A tryptophan set in a helix is the most distinctive residue of this site on a sulfurtransferase from Gemmatimonadaceae. The site also includes an alanine-rich helix and several loops.

The target sequence is: MPLDHRSAADVAALLATATPPVVIDVREQWEYDIAHLEGSVLIPLSTLPTRVDALDPTRTYALLCHHGMRSEMAGNWMAQHGFAQLINIDGGIDAWSVEVDPSLARY

The binder is a nanobody (VHH) that starts as: QLQLVESGGGLVQAGGSMRLSCAASGFPDKGPMGWHRQAPGKQRELVAKIYARVTGYDDSVKGRFTISRDNTKNTVYLQMNSLKVEDTAVYYCAATRVVNAEPVNYWGQGTQVTVSS

A model of the two together, with the target as the first chain:
Amino acid sequence: MPLDHRSAADVAALLATATPPVVIDVREQWEYDIAHLEGSVLIPLSTLPTRVDALDPTRTYALLCHHGMRSEMAGNWMAQHGFAQLINIDGGIDAWSVEVDPSLARY
Amino acid sequence: QLQLVESGGGLVQAGGSMRLSCAASGFPDKGPMGWHRQAPGKQRELVAKIYARVTGYDDSVKGRFTISRDNTKNTVYLQMNSLKVEDTAVYYCAATRVVNAEPVNYWGQGTQVTVSS
Repeated sequence: MPLDHRSAADVAALLATATPPVVIDVREQWEYDIAHLEGSVLIPLSTLPTRVDALDPTRTYALLCHHGMRSEMAGNWMAQHGFAQLINIDGGIDAWSVEVDPSLARY
Repeated sequence: QLQLVESGGGLVQAGGSMRLSCAASGFPDKGPMGWHRQAPGKQRELVAKIYARVTGYDDSVKGRFTISRDNTKNTVYLQMNSLKVEDTAVYYCAATRVVNAEPVNYWGQGTQVTVSS
């Protein structure tokens, strides 16, 4: 299936369900250190091809970067590599800081 | 040394109210937390979940139960109003965290809620 696009608020609602997606943060470590979503898994985009084997392809993932572009690239790549349930978080963590959690530091 | 300690359960008449509390310790972050319940002979089911400012509820409790969080005390509450006999169950606090890309639930010991007619 193609990559699903959802707002930060919509993904936050999914996280409050019984079967939440796992959030994959494809930013760099220094960005993660400034601000990140609690419970997210950091897999920088450049490392994704070597680390993807540790991910269960039957699970739903929500992909996060700073503004949505790197995570969209990651999602399109993962969809071609056996992952069927992928969500891109529109606007990335920047949108998340506005729509869901204003305590997150912006950069 | 991750611990979840529930309190506030007991016996209540149908139509009554009750508030459950869950104190969390040893968790370094304020990730998702929630309440599940297990009635005799049934599987444990999600009742309510909270993450940041977002809440979710099972359909059977919408409008009657409210989950809330006090981040200063790392404590989660479940306010239960208009209780029904069908709400009788052991209520478990849960903290969901991702460990090695796998979601894992940490559970409390549970607190009994009994609703009499």

Every verdict on binding here comes from evaluating predicted structures, so neither structures nor outcomes are measured. Numbering runs sequentially along each chain, without an antibody scheme. Each trial mutates the parent sequence, meaning the best binder so far, and is compared with it.

Problem: What happens when K49→Q in CDR2 is combined with V98→S in CDR3?

Solution: Predicted affinity decreases sharply. In the parent sequence, K49 rests against target A16 and hydrogen-bonds to the backbone of target T17, while V98 meets target G39 and V41. The variant cannot be placed reliably. Shorter side chains may give up this packing, but either mutation could be responsible.

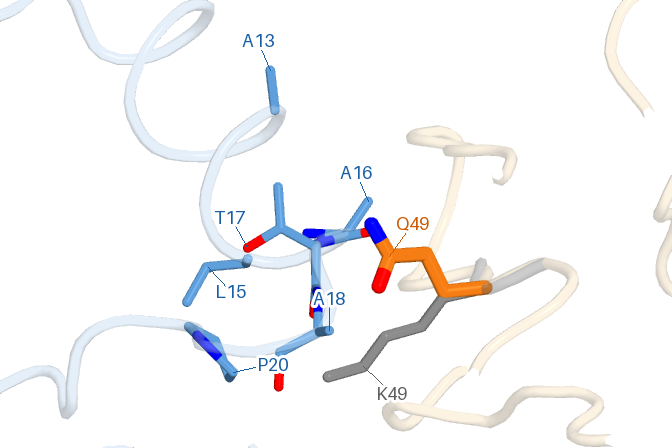
K49→Q is overlaid on the parent pose near target A16 and T17, with the old side chain gray, the new one orange and target residues blue. In every panel, a dashed line is a polar contact in that particular model; the text counts only contacts that most of the models share.

Problem: How do Y51→I and R53→K, both in CDR2, affect binding?

Solution: The pair is expected to hurt. Y51 lies against target L15 and W96 and hydrogen-bonds to the backbone of target E38. R53 bonds to the backbone of target V100 and touches target P102. The aromatic ring and guanidinium group vanish together, and no dependable pose shows which matters more.

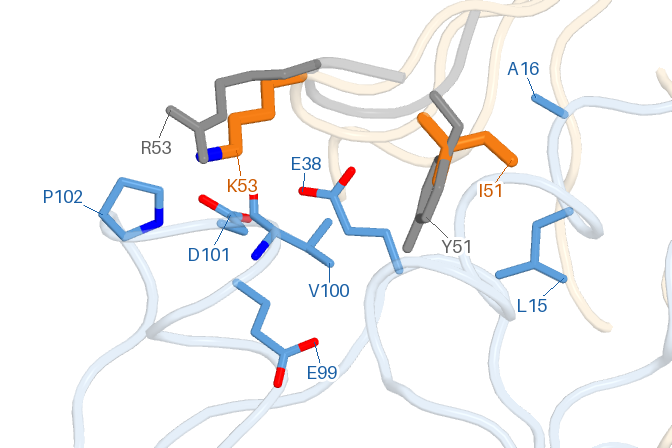
Y51→I and R53→K are shown with target L15, E38, V100 and P102.

Problem: What does Y51→N do alone?

Solution: It is predicted to weaken binding greatly, leaving the pose uncertain. Asparagine can form hydrogen bonds, but probably lacks the reach and nonpolar surface to cover target L15 and W96.

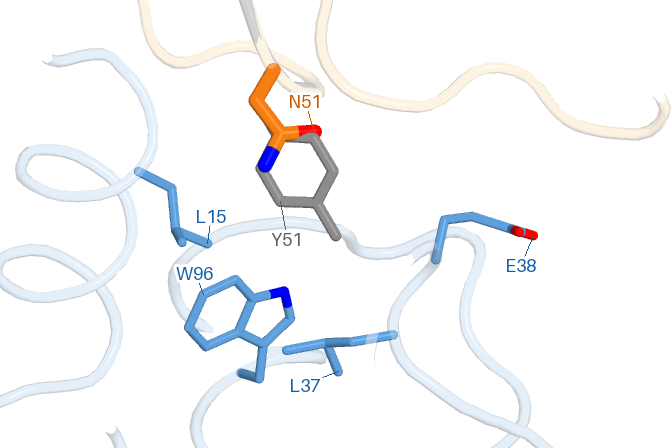
Y51→N is overlaid on the parent pose beside target L15, E38 and W96.

Problem: How does the binder fare with V98→W in CDR3?

Solution: It is expected to be a much weaker binder. Valine sits close to target G39 and V41, where a bulky indole may not fit, although there is no trustworthy pose to confirm crowding.

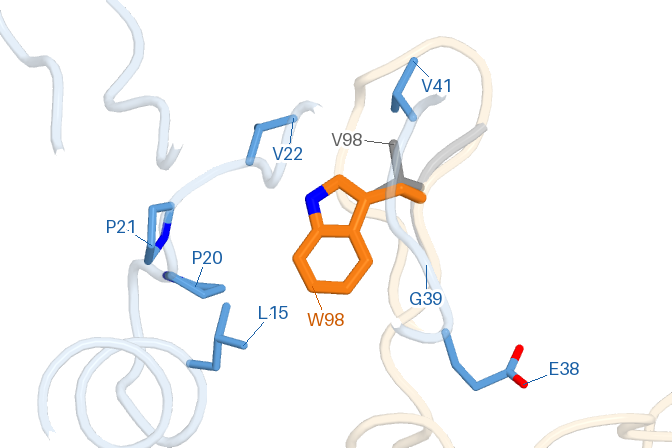
V98→W appears with target V22, G39 and V41.

Problem: What follows from V54→D in CDR2 together with V98→I in CDR3?

Solution: Predicted affinity falls steeply, and no clear binding arrangement emerges. V54 touches target A12, whose methyl group offers nothing to a carboxylate. Isoleucine might also crowd target G39 and V41, so the blame cannot be assigned.

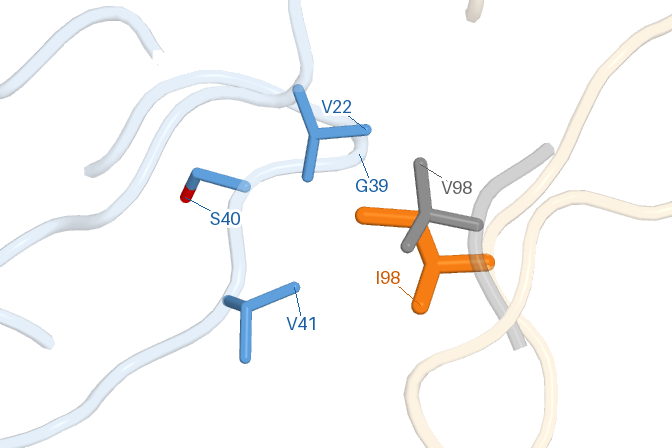
V98→I is overlaid on the parent pose near target G39 and V41.

Problem: What is the effect of K30→H in CDR1?

Solution: The mutation is expected to reduce affinity. K30 only grazes target E38, and the variant's placement is uncertain, so contacts explain little. Losing a positive charge near an acidic residue is one possible cause.

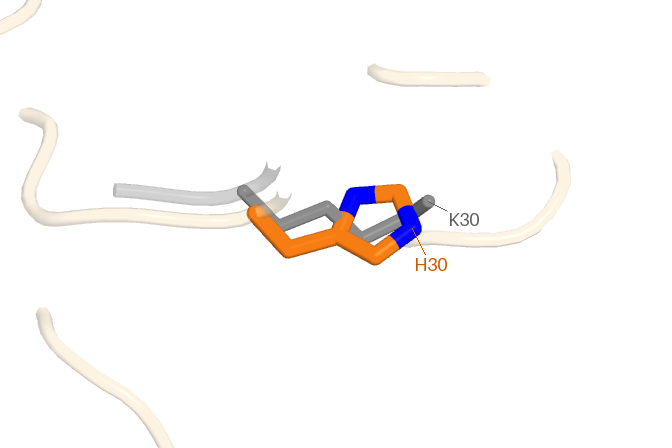
K30→H is shown with no target residue close enough to draw.

Problem: How do G56→Y in CDR2 and P103→I in CDR3 work together?

Solution: They are expected to hurt badly. G56 just brushes target A16, while P103 nestles against target V22 and R59. Added bulk and loss of the rigid proline ring are both plausible causes, with no reliable pose to separate them.

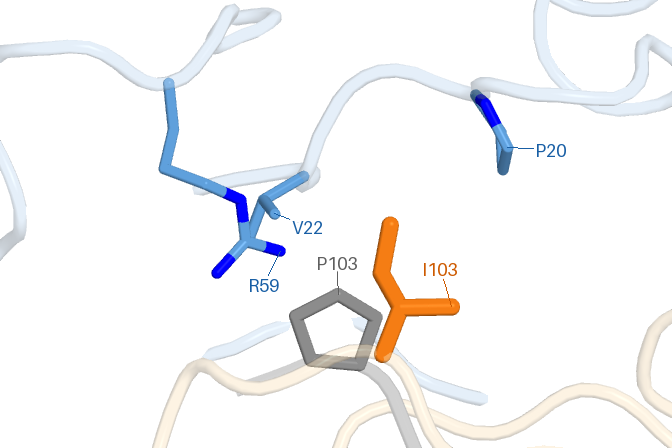
P103→I appears with target P20, V22 and R59.

Problem: What about G56→A by itself?

Solution: Binding is predicted to weaken. The mutation adds only a methyl group near target A16, yet the model no longer settles on a pose. Glycine's marginal contact does not explain this result.

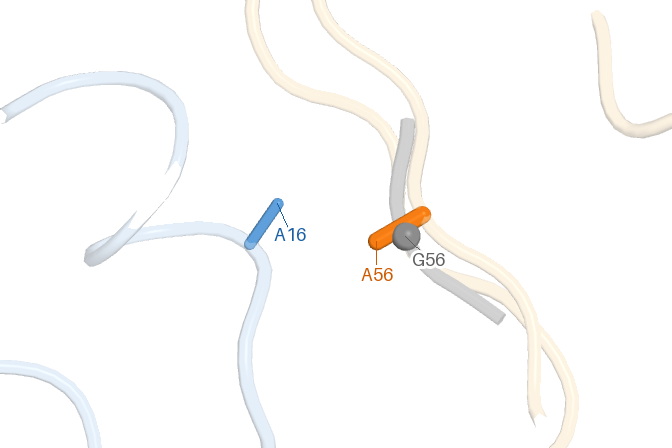
G56→A is shown beside target A16.

Problem: What does Y51→R in CDR2 do to affinity?

Solution: Predicted affinity drops substantially, and the complex is poorly defined. Arginine is long and donates hydrogen bonds, but its charge probably suits target L15 and W96 much less than a neutral ring does.

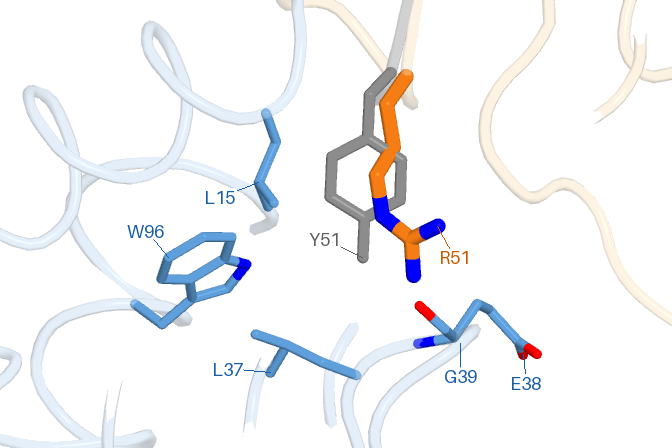
Y51→R is overlaid on the parent pose near target L15, E38 and W96.

Problem: How does V54→Y in CDR2 change the design?

Solution: It is predicted to strengthen binding greatly and joins the parent sequence. Where valine touches only target A12, tyrosine spreads across A9, A12 and A13. These small alanines plausibly leave a flat helix face for a ring to cover. Binder Y51 also gains packing with target A12. The improvement comes even though R53 loses its hydrogen bond to target V100 and V98 loses contact with target V41.

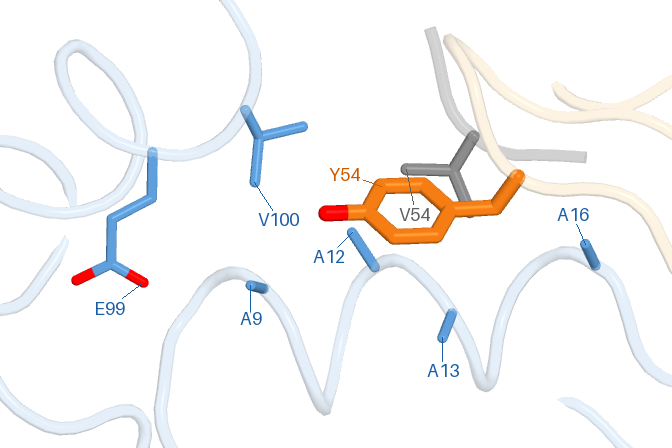
V54→Y appears with target A9, A12 and A13.

Problem: What comes of pairing A52→L with G56→N in CDR2?

Solution: The pair is expected to enhance affinity, and both mutations are carried forward. L52 presses against target V100, which alanine hardly reaches. N56 meets target T17, whereas glycine only skims target A16, and binder Y51 gains contact with that alanine. Fuller packing may explain the gain, but neither mutation earns the credit alone.

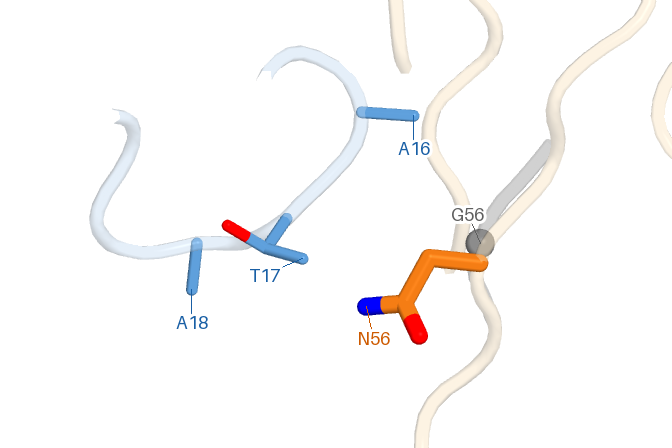
G56→N is shown with target A16, T17 and A18.

Problem: What difference does G31→T in CDR1 make?

Solution: Predicted affinity increases, so T31 enters the parent sequence. Neither glycine nor threonine holds a lasting contact with the target, although binder N56 now lies against target A16. The effect may be indirect, perhaps through a less flexible loop.

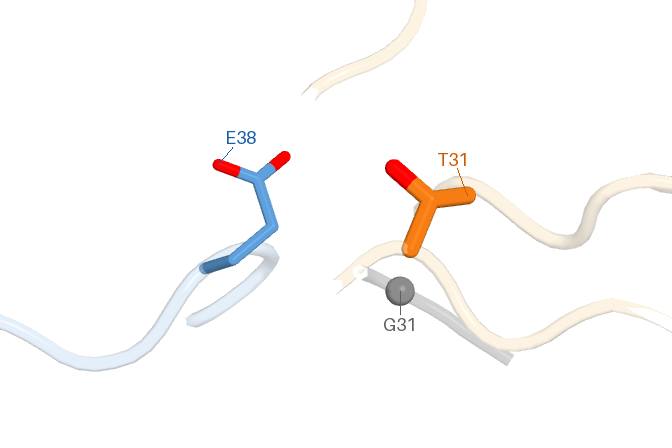
G31→T appears with target E38.

Problem: How does CDR3 respond to V98→H?

Solution: The variant is expected to be a weaker binder. Valine rests on target G39, while histidine hydrogen-bonds to that backbone and touches target V22 and V41. Binder K49 gains a bond to the backbone of target L15, and binder A101 meets target V41. However, binder N56, E102 and P103 lose packing with target A16, R59 and P20, respectively. Accommodating the ring may cost more than the new contacts return.

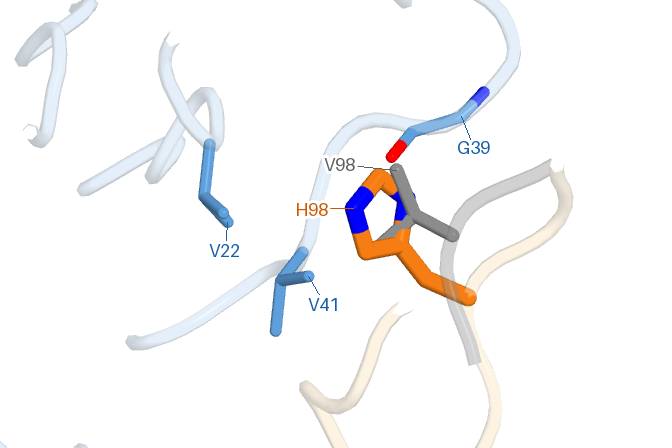
V98→H is shown with target V22, G39 and V41.

Problem: What happens with Y51→L and Y54→Q in CDR2?

Solution: They are expected to reduce affinity severely. In the parent sequence, Y51 covers target A12, L15, A16 and W96, and Y54 covers target A12 and A13. The variant has no convincing pose. Removing both rings probably strips away much of this packing, though their shares are unknown.

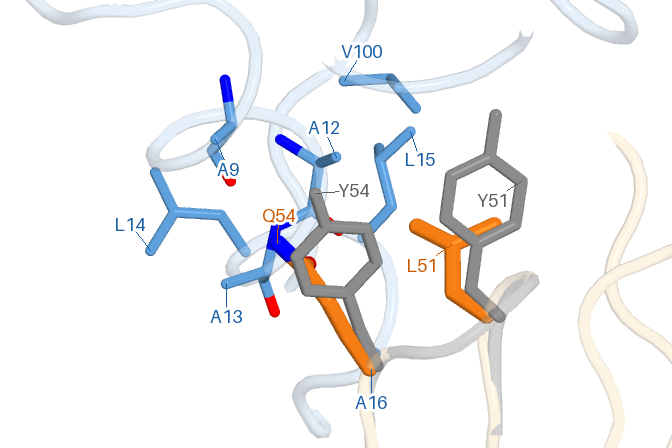
Y51→L and Y54→Q are overlaid on the parent pose near target A12, A13, L15 and A16.

Problem: How does K49→W in CDR2 compare with the parent sequence?

Solution: Predicted affinity decreases. Tryptophan lies along target A16, T17 and A18, but lysine's hydrogen bond to the T17 backbone is gone, and binder N56 loses contact with target A16. Broader packing apparently fails to repay those losses.

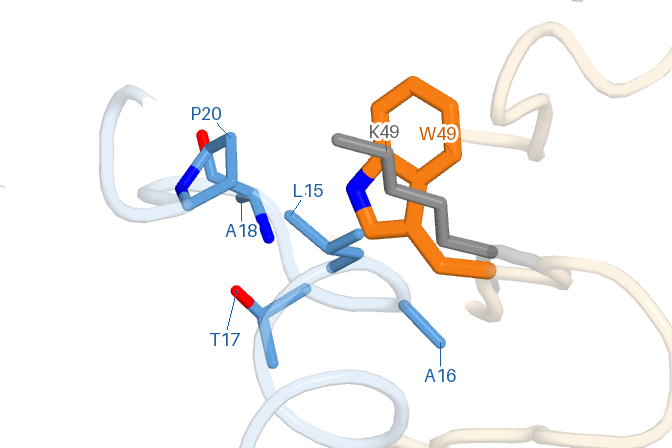
K49→W appears with target A16, T17 and A18.

Problem: What does A101→F do in CDR3?

Solution: Predicted affinity is essentially unchanged, and the parent sequence keeps alanine. A101 only skirts target V22, V41, L55 and R59, whereas phenylalanine settles against target V41, A54 and L55. There seems to be room for a ring, but the contacts do not reveal why it brings no gain.

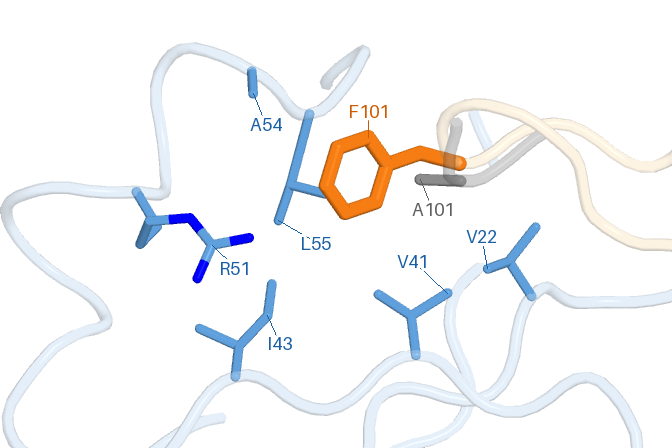
A101→F is shown with target V41, A54 and L55.

Problem: What results from K49→Y plus R53→I in CDR2?

Solution: The combination is predicted to weaken binding. Tyrosine covers target A16, T17 and A18 without lysine's backbone hydrogen bond. R53, which by now bonds to the backbone of target E99, gives way to an isoleucine with no persistent contact. Binder T96 gains packing with target A18 and P20, while binder L46 and E102 lose theirs with target A18 and R59, respectively. The lost hydrogen bonds are a plausible cause, though neither mutation is isolated.

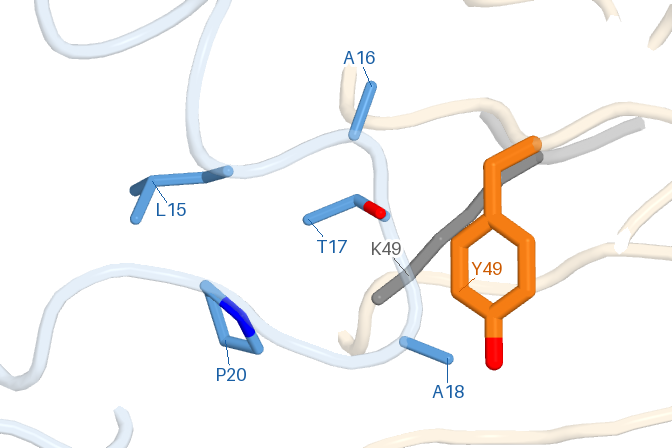
K49→Y appears with target A16, T17 and A18.

Problem: How does Y51→M in CDR2 fare?

Solution: It is expected to hurt. Methionine preserves the packing with target A12, L15 and A16 but misses W96. This suggests that being nonpolar is not enough here, and that tyrosine's reach to the tryptophan matters.

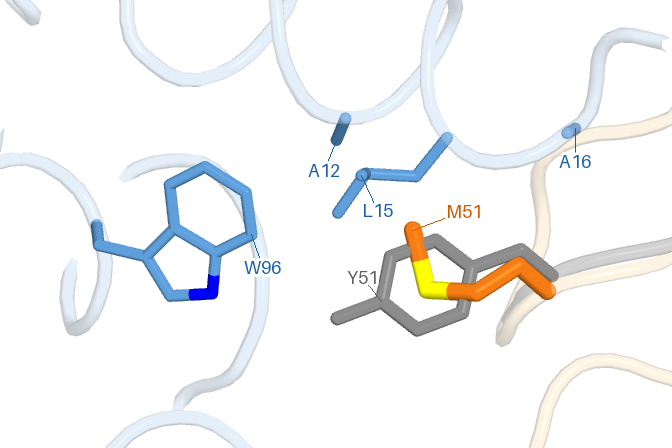
Y51→M is shown with target A12, L15, A16 and W96.

Problem: What is the effect of V98→T in CDR3?

Solution: Binding is predicted to stay about the same, and the parent sequence retains valine. Threonine keeps the contact with target G39 and adds a hydrogen bond to its backbone. The two side chains have similar shapes, and the new bond may merely offset the cost of taking a hydroxyl out of water.

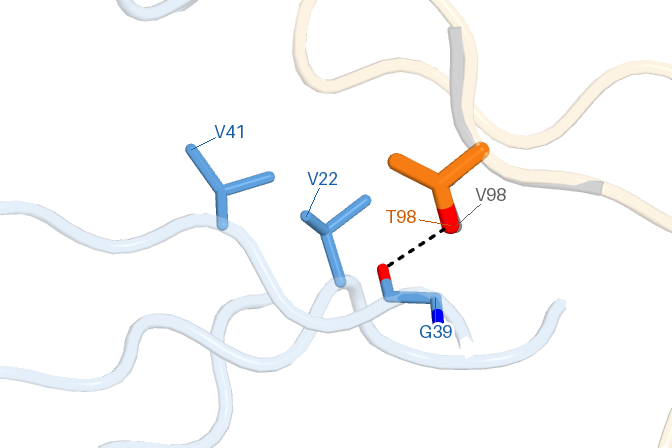
V98→T appears with target V22, G39 and V41.

The best design overall carries G31→T, A52→L, V54→Y and G56→N. Its interface is modelled with confidence, and it is expected to be a much stronger binder than the start.

Its sequence is: QLQLVESGGGLVQAGGSMRLSCAASGFPDKTPMGWHRQAPGKQRELVAKIYLRYTNYDDSVKGRFTISRDNTKNTVYLQMNSLKVEDTAVYYCAATRVVNAEPVNYWGQGTQVTVSS

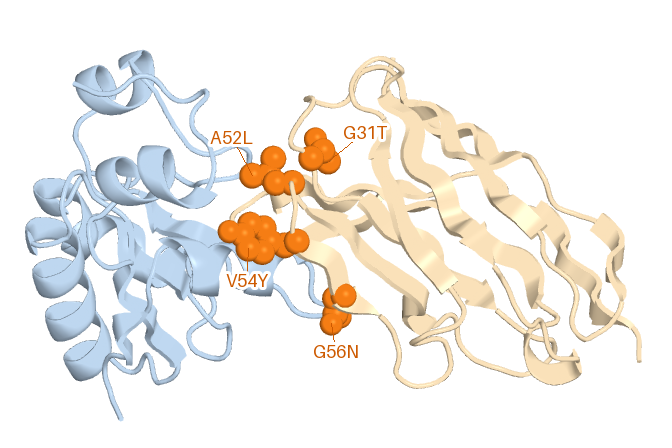
The whole final complex shows the target in pale blue and the binder in pale orange, with side chains that differ from the start as orange spheres.

Against this target, the predictions favor aromatic side chains in CDR2: Y51 spanning target A12, L15, A16 and W96, and Y54 covering target A12 and A13. Around them, they favor long hydrogen-bond donors, with K49 and R53 reaching the target backbone at T17 and E99. Binder L52 and N56 are favored as a pair. In CDR1, T31 is preferred despite having no steady contact, and K30 ends up forming a salt bridge with target D101 and a hydrogen bond with target S103.

In CDR3, the predictions favor a compact valine or threonine at position 98, against target G39. The best design also keeps binder E102 in a salt bridge with target R59, binder P103 against target P20, V22 and R59, and framework L46 against target A18, although no trial isolates these residues.

The predictions argue against a nonaromatic residue at binder position 51, a ring at 98, histidine at 30, alanine at 56, and trading the backbone hydrogen bond of K49 for aromatic bulk.